A leucine on one strand of the target, a DUF1828 domain-containing protein from Barnesiella, sat where a 67-residue minibinder's own strand and helix came together. Structures and outcomes here were computed, so the binding effects, however believable, remain unmeasured predictions.

Target sequence: MRTLKQVIIESNDDIELWSSITVWEGPRHELAIQLEFIDHDDHTRDHKITATLDRGEATLLADRLGIAPEAIPQTLFDRYGDTSNTSVPSGVEALFEEILNFILDHGARYRLIRE

Starting binder: GPPRDRRVEAFVADKGDHLVVVIESASPGAAELVAFVARLARRRGKNLVVFSSKDEEDAEEIIERLR

Backbone model:
């Protein structure tokens, strides 16, 4: 059984701009949460920001939440994915920041990769 | 040749009154990532502290010393 990416939210209310948040477990049991941004009018503005918690940090977060590490993606979806499909790109970005701050609030730390 | 790689990495930790960010080397994308983490610090009501590091091991050492 392969690990599947879960889409927490994606924007659909802007013609030119699209963004989404996905979450998955990596091959070394890291937790990854990624914001993707696409500008259909200017693809040089496309980018991704990925927050990665290594296995130890993901386990710490899971312990603080009272869940198994494998349940973190669904837990984040249940907590933050209740928004309808009418979100705009700026709202998706704000939610990503909220998720990252939620992780910090529970004492975990992460690596950010922007590309 | 191919487009320049704009990949940049940072480590982020909450340390008391500060949001501590350790960025690995200066790269073309560093300013954008700093702007992003500045918004995180602002939303948390914390001062942003940015360090520069050579690699992941150096970054972790810096974070551990900030207790």
């Amino acid at each position: 059984m392969r690990t599947l990416k879960q889409v927490i939210i994606e924007s659909n209310d802007d013609i030119e701009l699209w963004s989404s948040i996905t979450v998955w477990e990596g091959p070394r049991h890291e937790l990854a949460i990624q914001l993707e941004f696409i500008d259909h009018d200017d693809h040089t503005r496309d980018h991704k920001i990925t927050a990665t918690l290594d296995r130890g940090e993901a386990t710490l977060l899971a312990d603080r939440l009272g869940i198994a590490p494998e349940a973190i993606p669904q837990t984040l979806f249940d907590r933050y994915g209740d928004t309808s499909n009418t979100s705009v790109p700026s709202g998706v970005e704000a939610l990503f920041e909220e998720i990252l701050n939620f992780i910090l609030d529970h004492g975990a730390r992460y690596r950010l990769i922007r590309e | 040749g191919p487009p320049r790689d704009r990949r940049v990495e940072a480590f982020v930790a909450d340390k008391g009154d500060h949001l501590v960010v350790v960025i690995e080397s200066a790269s073309p994308g560093a300013a954008e990532l700093v702007a992003f983490v500045a918004r995180l610090a602002r939303r948390r009501g914390k001062n942003l502290v940015v360090f520069s590091s050579k690699d992941e091991e150096d970054a972790e050492e810096i974070i551990e010393r900030l207790r």

That leucine was Leu112. The binder's first strand paired with target Tyr110, Leu112 and Arg114 through backbone hydrogen bonds. Its first helix laid Leu33 and Phe36 against Leu112, and faced arginines toward an acidic target helix. Each mutant was compared with the parent, the best design up to that point.

## Mutant 1: A10I/L40D

A10I/L40D was predicted to bind far more weakly. Binder Ala10 had hydrogen-bonded to the backbone of target Leu112, and binder Leu40 had rested against target Glu97 and Leu100. No reliable docking emerged. Isoleucine may have crowded the paired strands, or aspartate may have put charge in a greasy spot beside Glu97; the effects could not be separated.

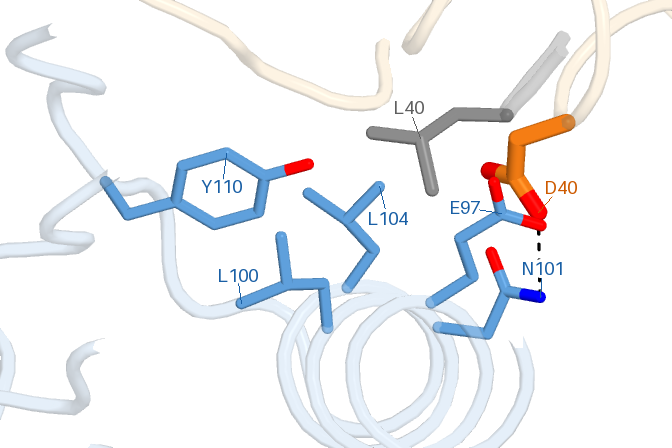
L40D near target Glu97, Leu100 and Leu104, with the old side chain gray, the new one orange and target residues blue. Here and below, any dashes link polar atoms that lie close in one sampled model; a bond that most other predictions lack is treated as absent in the text.

## Mutant 2: V8A

V8A was predicted to bind more tightly and became the parent. This binder strand position kept its backbone hydrogen bond to target Arg114. Binder Phe11 gained contact with target Arg109 and Tyr110, and binder Arg39 formed a salt bridge with target Glu93. The smaller side chain perhaps let the binder settle closer.

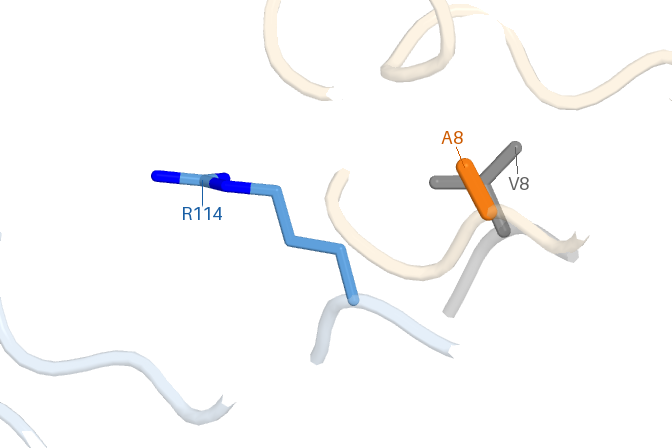
V8A beside target Arg114.

## Mutant 3: A8G/E24D

A8G/E24D left predicted binding about the same, and Ala8 and Glu24 stayed. Glycine preserved the backbone bond to target Arg114, while the shorter aspartate in the binder's loop lost Glu24's salt bridge to target Arg111. That bridge appeared dispensable.

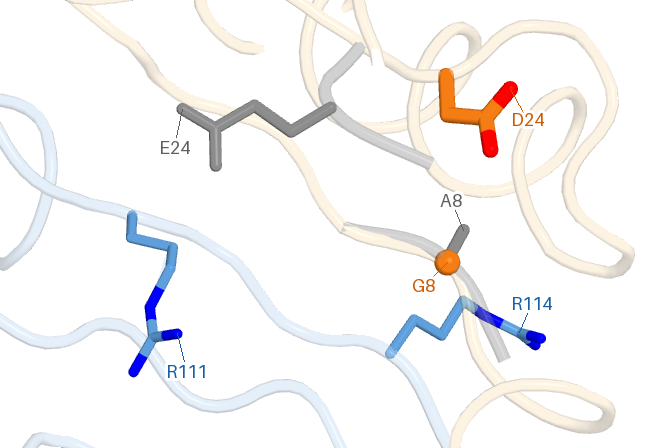
A8G/E24D with target Arg111 and Arg114.

## Mutant 4: L33Y

With L33Y, the binder was predicted to bind much more weakly. Leu33, on its first helix, had nestled against target Leu112 and Arg114, and the mutant could not be placed with confidence. A rigid, hydroxyl-tipped ring probably fitted poorly in leucine's space.

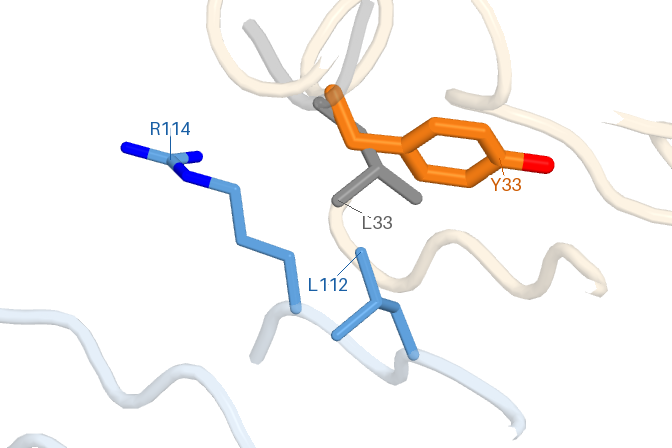
L33Y beside target Leu112 and Arg114.

## Mutant 5: E24R/R44L

E24R/R44L made no appreciable difference to predicted binding and was dropped. Binder position 24 again lost its bridge to target Arg111. On the binder's helix, Arg44 had hydrogen-bonded to target Asn101, touched Leu104 and paired with Asp105; leucine merely leaned on Asn101. Arginine's polar network was apparently not essential.

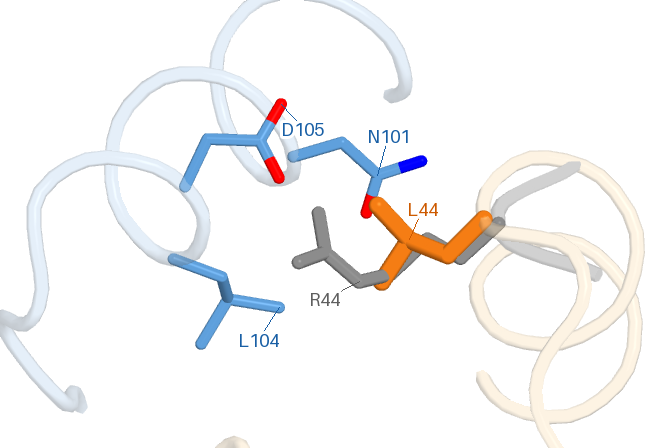
R44L near target Asn101, Leu104 and Asp105.

## Mutant 6: A10R/L40A

The A10R/L40A mutant was predicted to bind far more weakly, and no trustworthy complex was modelled. Arginine brought bulk and charge opposite target Leu112, while alanine removed most of the side chain that had met target Glu97 and Leu100. Either could have been responsible.

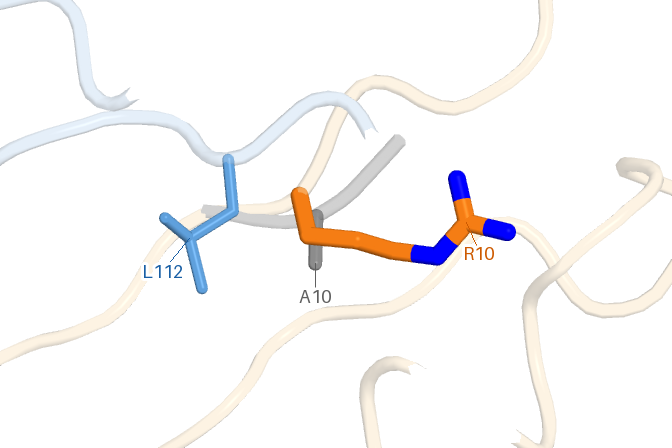
A10R opposite target Leu112.

## Mutant 7: E60S

Predicted binding was essentially unchanged by E60S, so the parent stood. Glu60, on the binder's second helix, had no lasting contact with the target, and serine only grazed target Arg109.

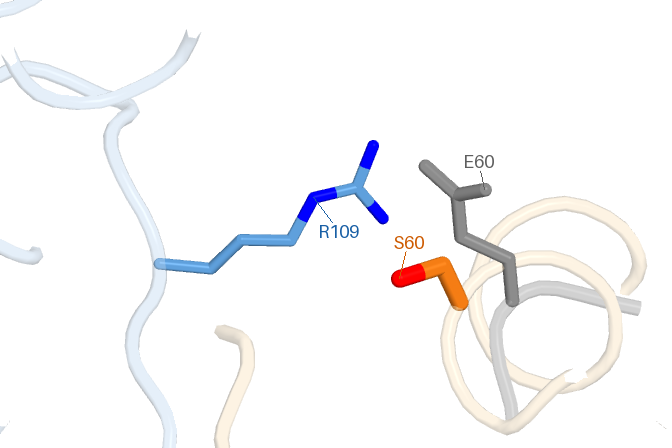
E60S near target Arg109.

## Mutant 8: L33K

L33K was predicted to bind much more weakly, with no dependable docking. Lysine placed a positive charge where binder Leu33 had met target Leu112 and the positive Arg114. Together with the tyrosine result, this suggested a position needing a compact, nonpolar side chain.

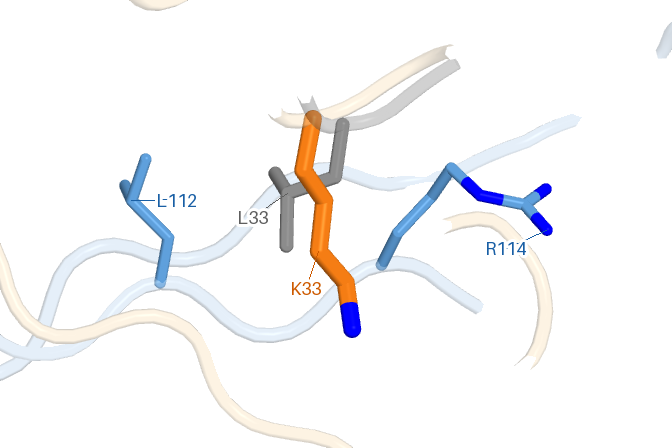
L33K beside target Leu112 and Arg114.

## Mutant 9: R44F/E64D

R44F/E64D was predicted to bind more tightly, and both replacements entered the parent. Binder Phe44 gave up arginine's polar bonds and lay against target Glu97, Glu98 and Asn101. On the binder's second helix, Asp64 formed a salt bridge with target Arg109, which Glu64 had only brushed in the parent. Binder Arg43 and Lys46 also gained bridges, to target Glu98 and Asp105 respectively. Neither replacement could be credited alone.

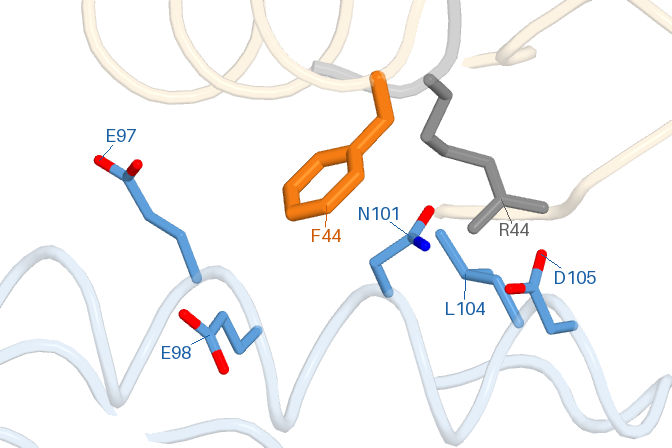
R44F near target Glu97, Glu98, Asn101 and Asp105.

## Mutant 10: P3E

P3E had no notable effect on predicted binding and was not kept. Neither proline nor glutamate in this binder loop engaged the target consistently.

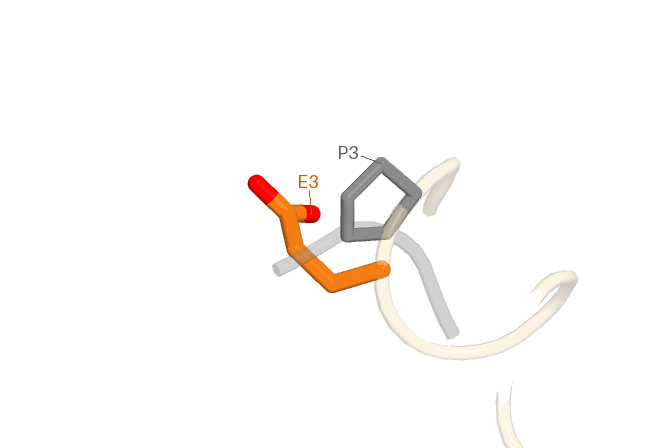
P3E, with no target residue close enough to draw.

## Mutant 11: A10T

A10T alone was predicted to bind more weakly. Binder Thr10 kept the backbone bond to target Leu112 and added side-chain contact with it. More contact was not a benefit here, possibly because a larger, polar group sat badly beside the leucine.

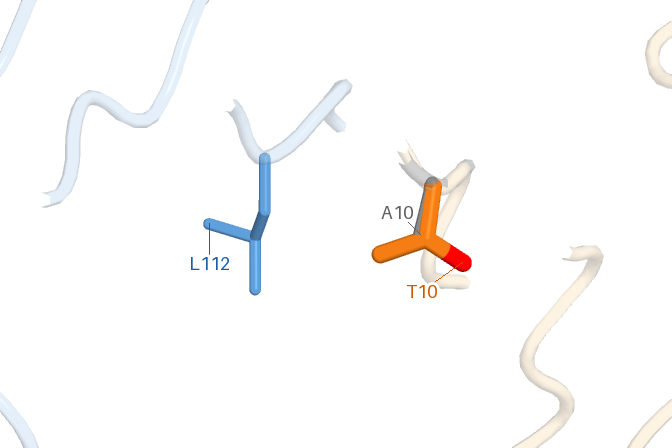
A10T opposite target Leu112.

## Mutant 12: F44A

F44A was predicted to bind about as tightly as the parent, which kept Phe44. Alanine lost the ring's contacts with target Glu97 and Glu98 and only skimmed Asn101. The bridges to target Glu98 and Asp105 disappeared, but binder Leu40 met target Asn101 and binder Leu19 reached target Leu104, perhaps compensating. The ring itself seemed unnecessary.

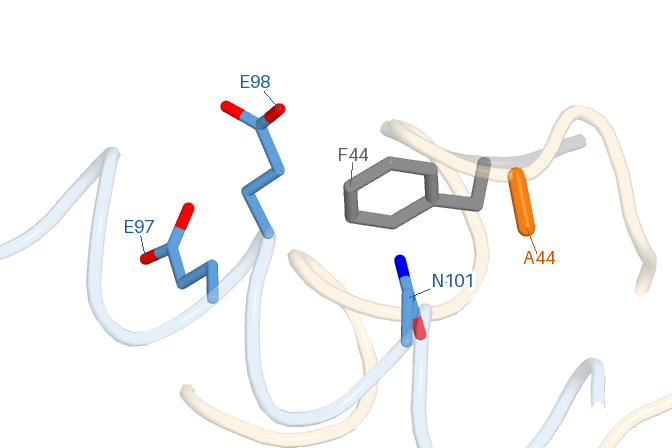
F44A near target Glu97, Glu98 and Asn101.

## Mutant 13: A31Q

A31Q neither raised nor lowered predicted binding appreciably, and Ala31 remained. This binder helix position stayed clear of the target with either residue. Elsewhere, binder Lys46 gained a hydrogen bond to target Asn101, while binder Arg39 lost its bridge to target Glu97.

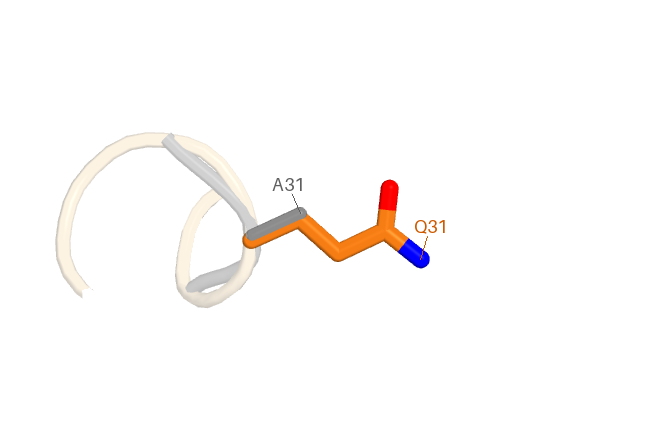
A31Q, with no target residue close enough to draw.

## Mutant 14: E56Q

With E56Q, predicted binding held steady and the parent was retained. Neutralizing this glutamate on the binder's second helix reduced a salt bridge with target Arg111 to a glancing contact. Exposed ion pairs often contribute little, because water competes for both partners.

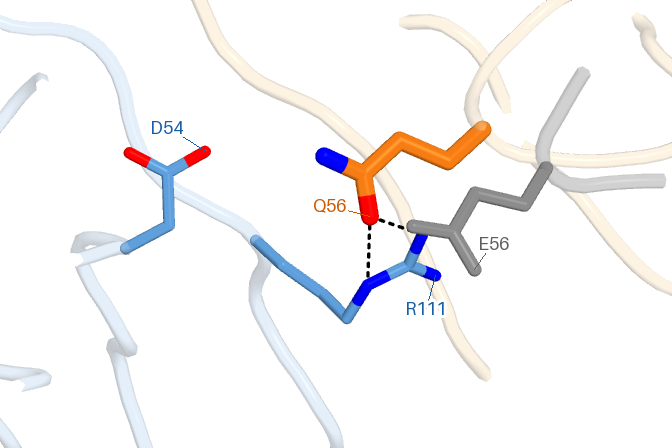
E56Q near target Asp54 and Arg111.

## Mutant 15: F11E

F11E was predicted to bind much as the parent did and was set aside. Glutamate lay along target Arg111, as the binder's Phe11 had, but formed no salt bridge. This strand position evidently did not require an aromatic ring.

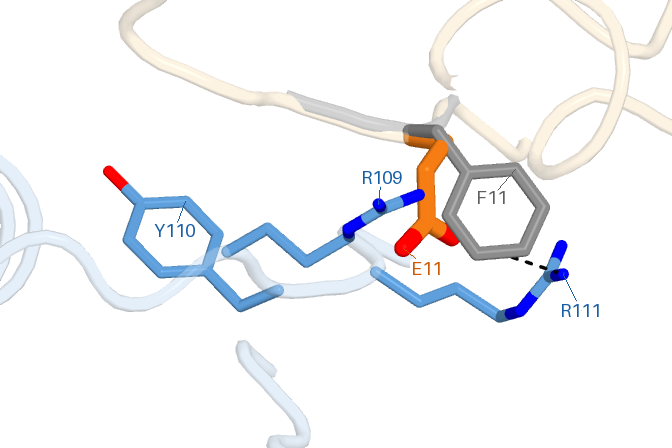
F11E near target Arg109, Tyr110 and Arg111.

## Mutant 16: A13I/G29A

A13I/G29A brought no real change in predicted binding, and neither replacement was kept. Isoleucine on the binder's strand touched target Arg109 as alanine had. On the binder's helix, Ala29 just reached target Arg114, where glycine had made no regular contact. Both positions seemed to have room to spare.

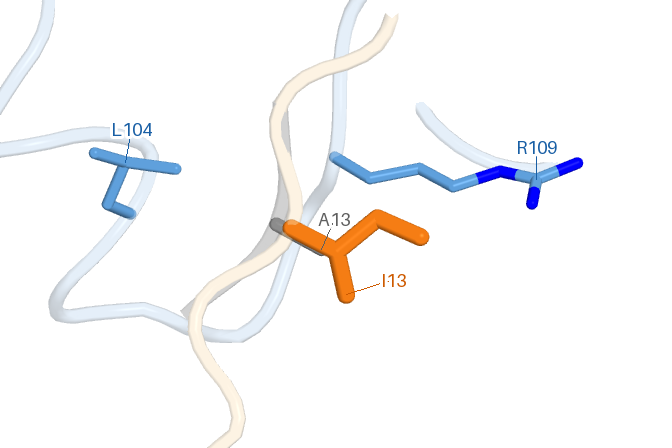
A13I near target Leu104 and Arg109.

## Mutant 17: A10Q

The A10Q mutant was predicted to bind more weakly. The backbone bond to target Leu112 survived, but glutamine added no contact, and binder Arg39 lost its bridge to target Glu97. That loss had been tolerated in other mutants, so limited room at position 10 was a likelier explanation, consistent with every larger residue tried there.

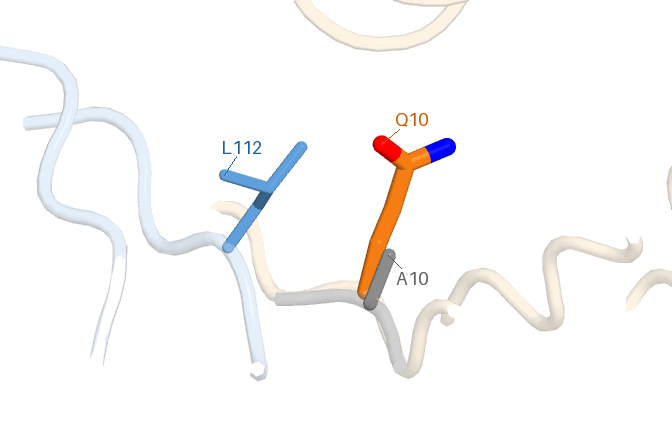
A10Q opposite target Leu112.

## Mutant 18: F44Q

F44Q left predicted binding level with the parent and was not adopted. Binder Gln44 traded the ring's contacts with target Glu97 and Glu98 for hydrogen bonds to Asn101 and Asp105. This position therefore appeared to accept polar and nonpolar residues alike.

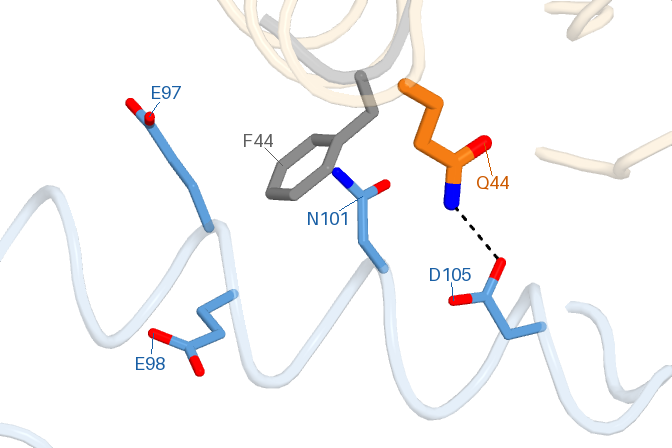
F44Q near target Glu97, Glu98, Asn101 and Asp105.

## The final design

The best design was mutant 9, carrying V8A/R44F/E64D. It was predicted to bind more tightly than the starting binder, with a confidently modelled interface.

Final binder: GPPRDRRAEAFVADKGDHLVVVIESASPGAAELVAFVARLARRFGKNLVVFSSKDEEDAEEIIDRLR

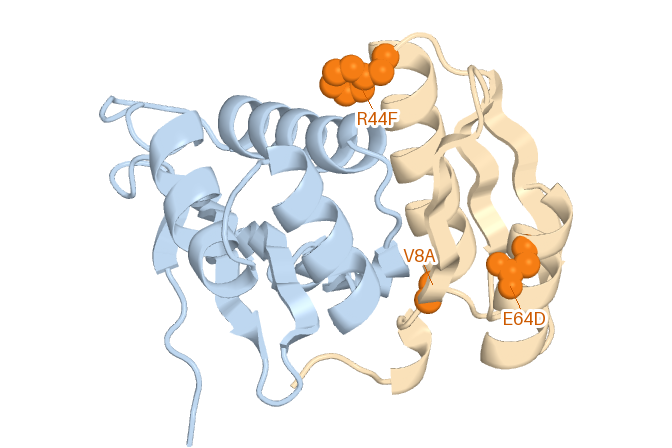
The final complex, with the target pale blue, the binder pale orange and side chains differing from the start as orange spheres.

## What the predictions favored

The predictions favored a binder strand paired with target Tyr110, Leu112 and Arg114 through positions 12, 10 and 8. Small side chains suited the last two: alanine outperformed valine at 8, and threonine and glutamine at 10.

Beside that strand, the models favored a nonpolar core, with binder Leu33 against target Leu112 and binder Phe36 among target Ile49, Phe96, Leu100 and Leu112. Phe36 and Val12 were never varied, and Leu40 only alongside position 10, so the case for keeping them rested mainly on their contacts.

At the rim, binder Arg39, Arg43 and Lys46 complemented the target's acidic helix, and binder Asp64 met target Arg109. Several individual salt bridges proved expendable in the models, and binder positions 11, 44 and 56 were tolerant. The changes to avoid were enlarging Ala10 and putting a bulky ring or positive charge in place of Leu33, both directly against target Leu112.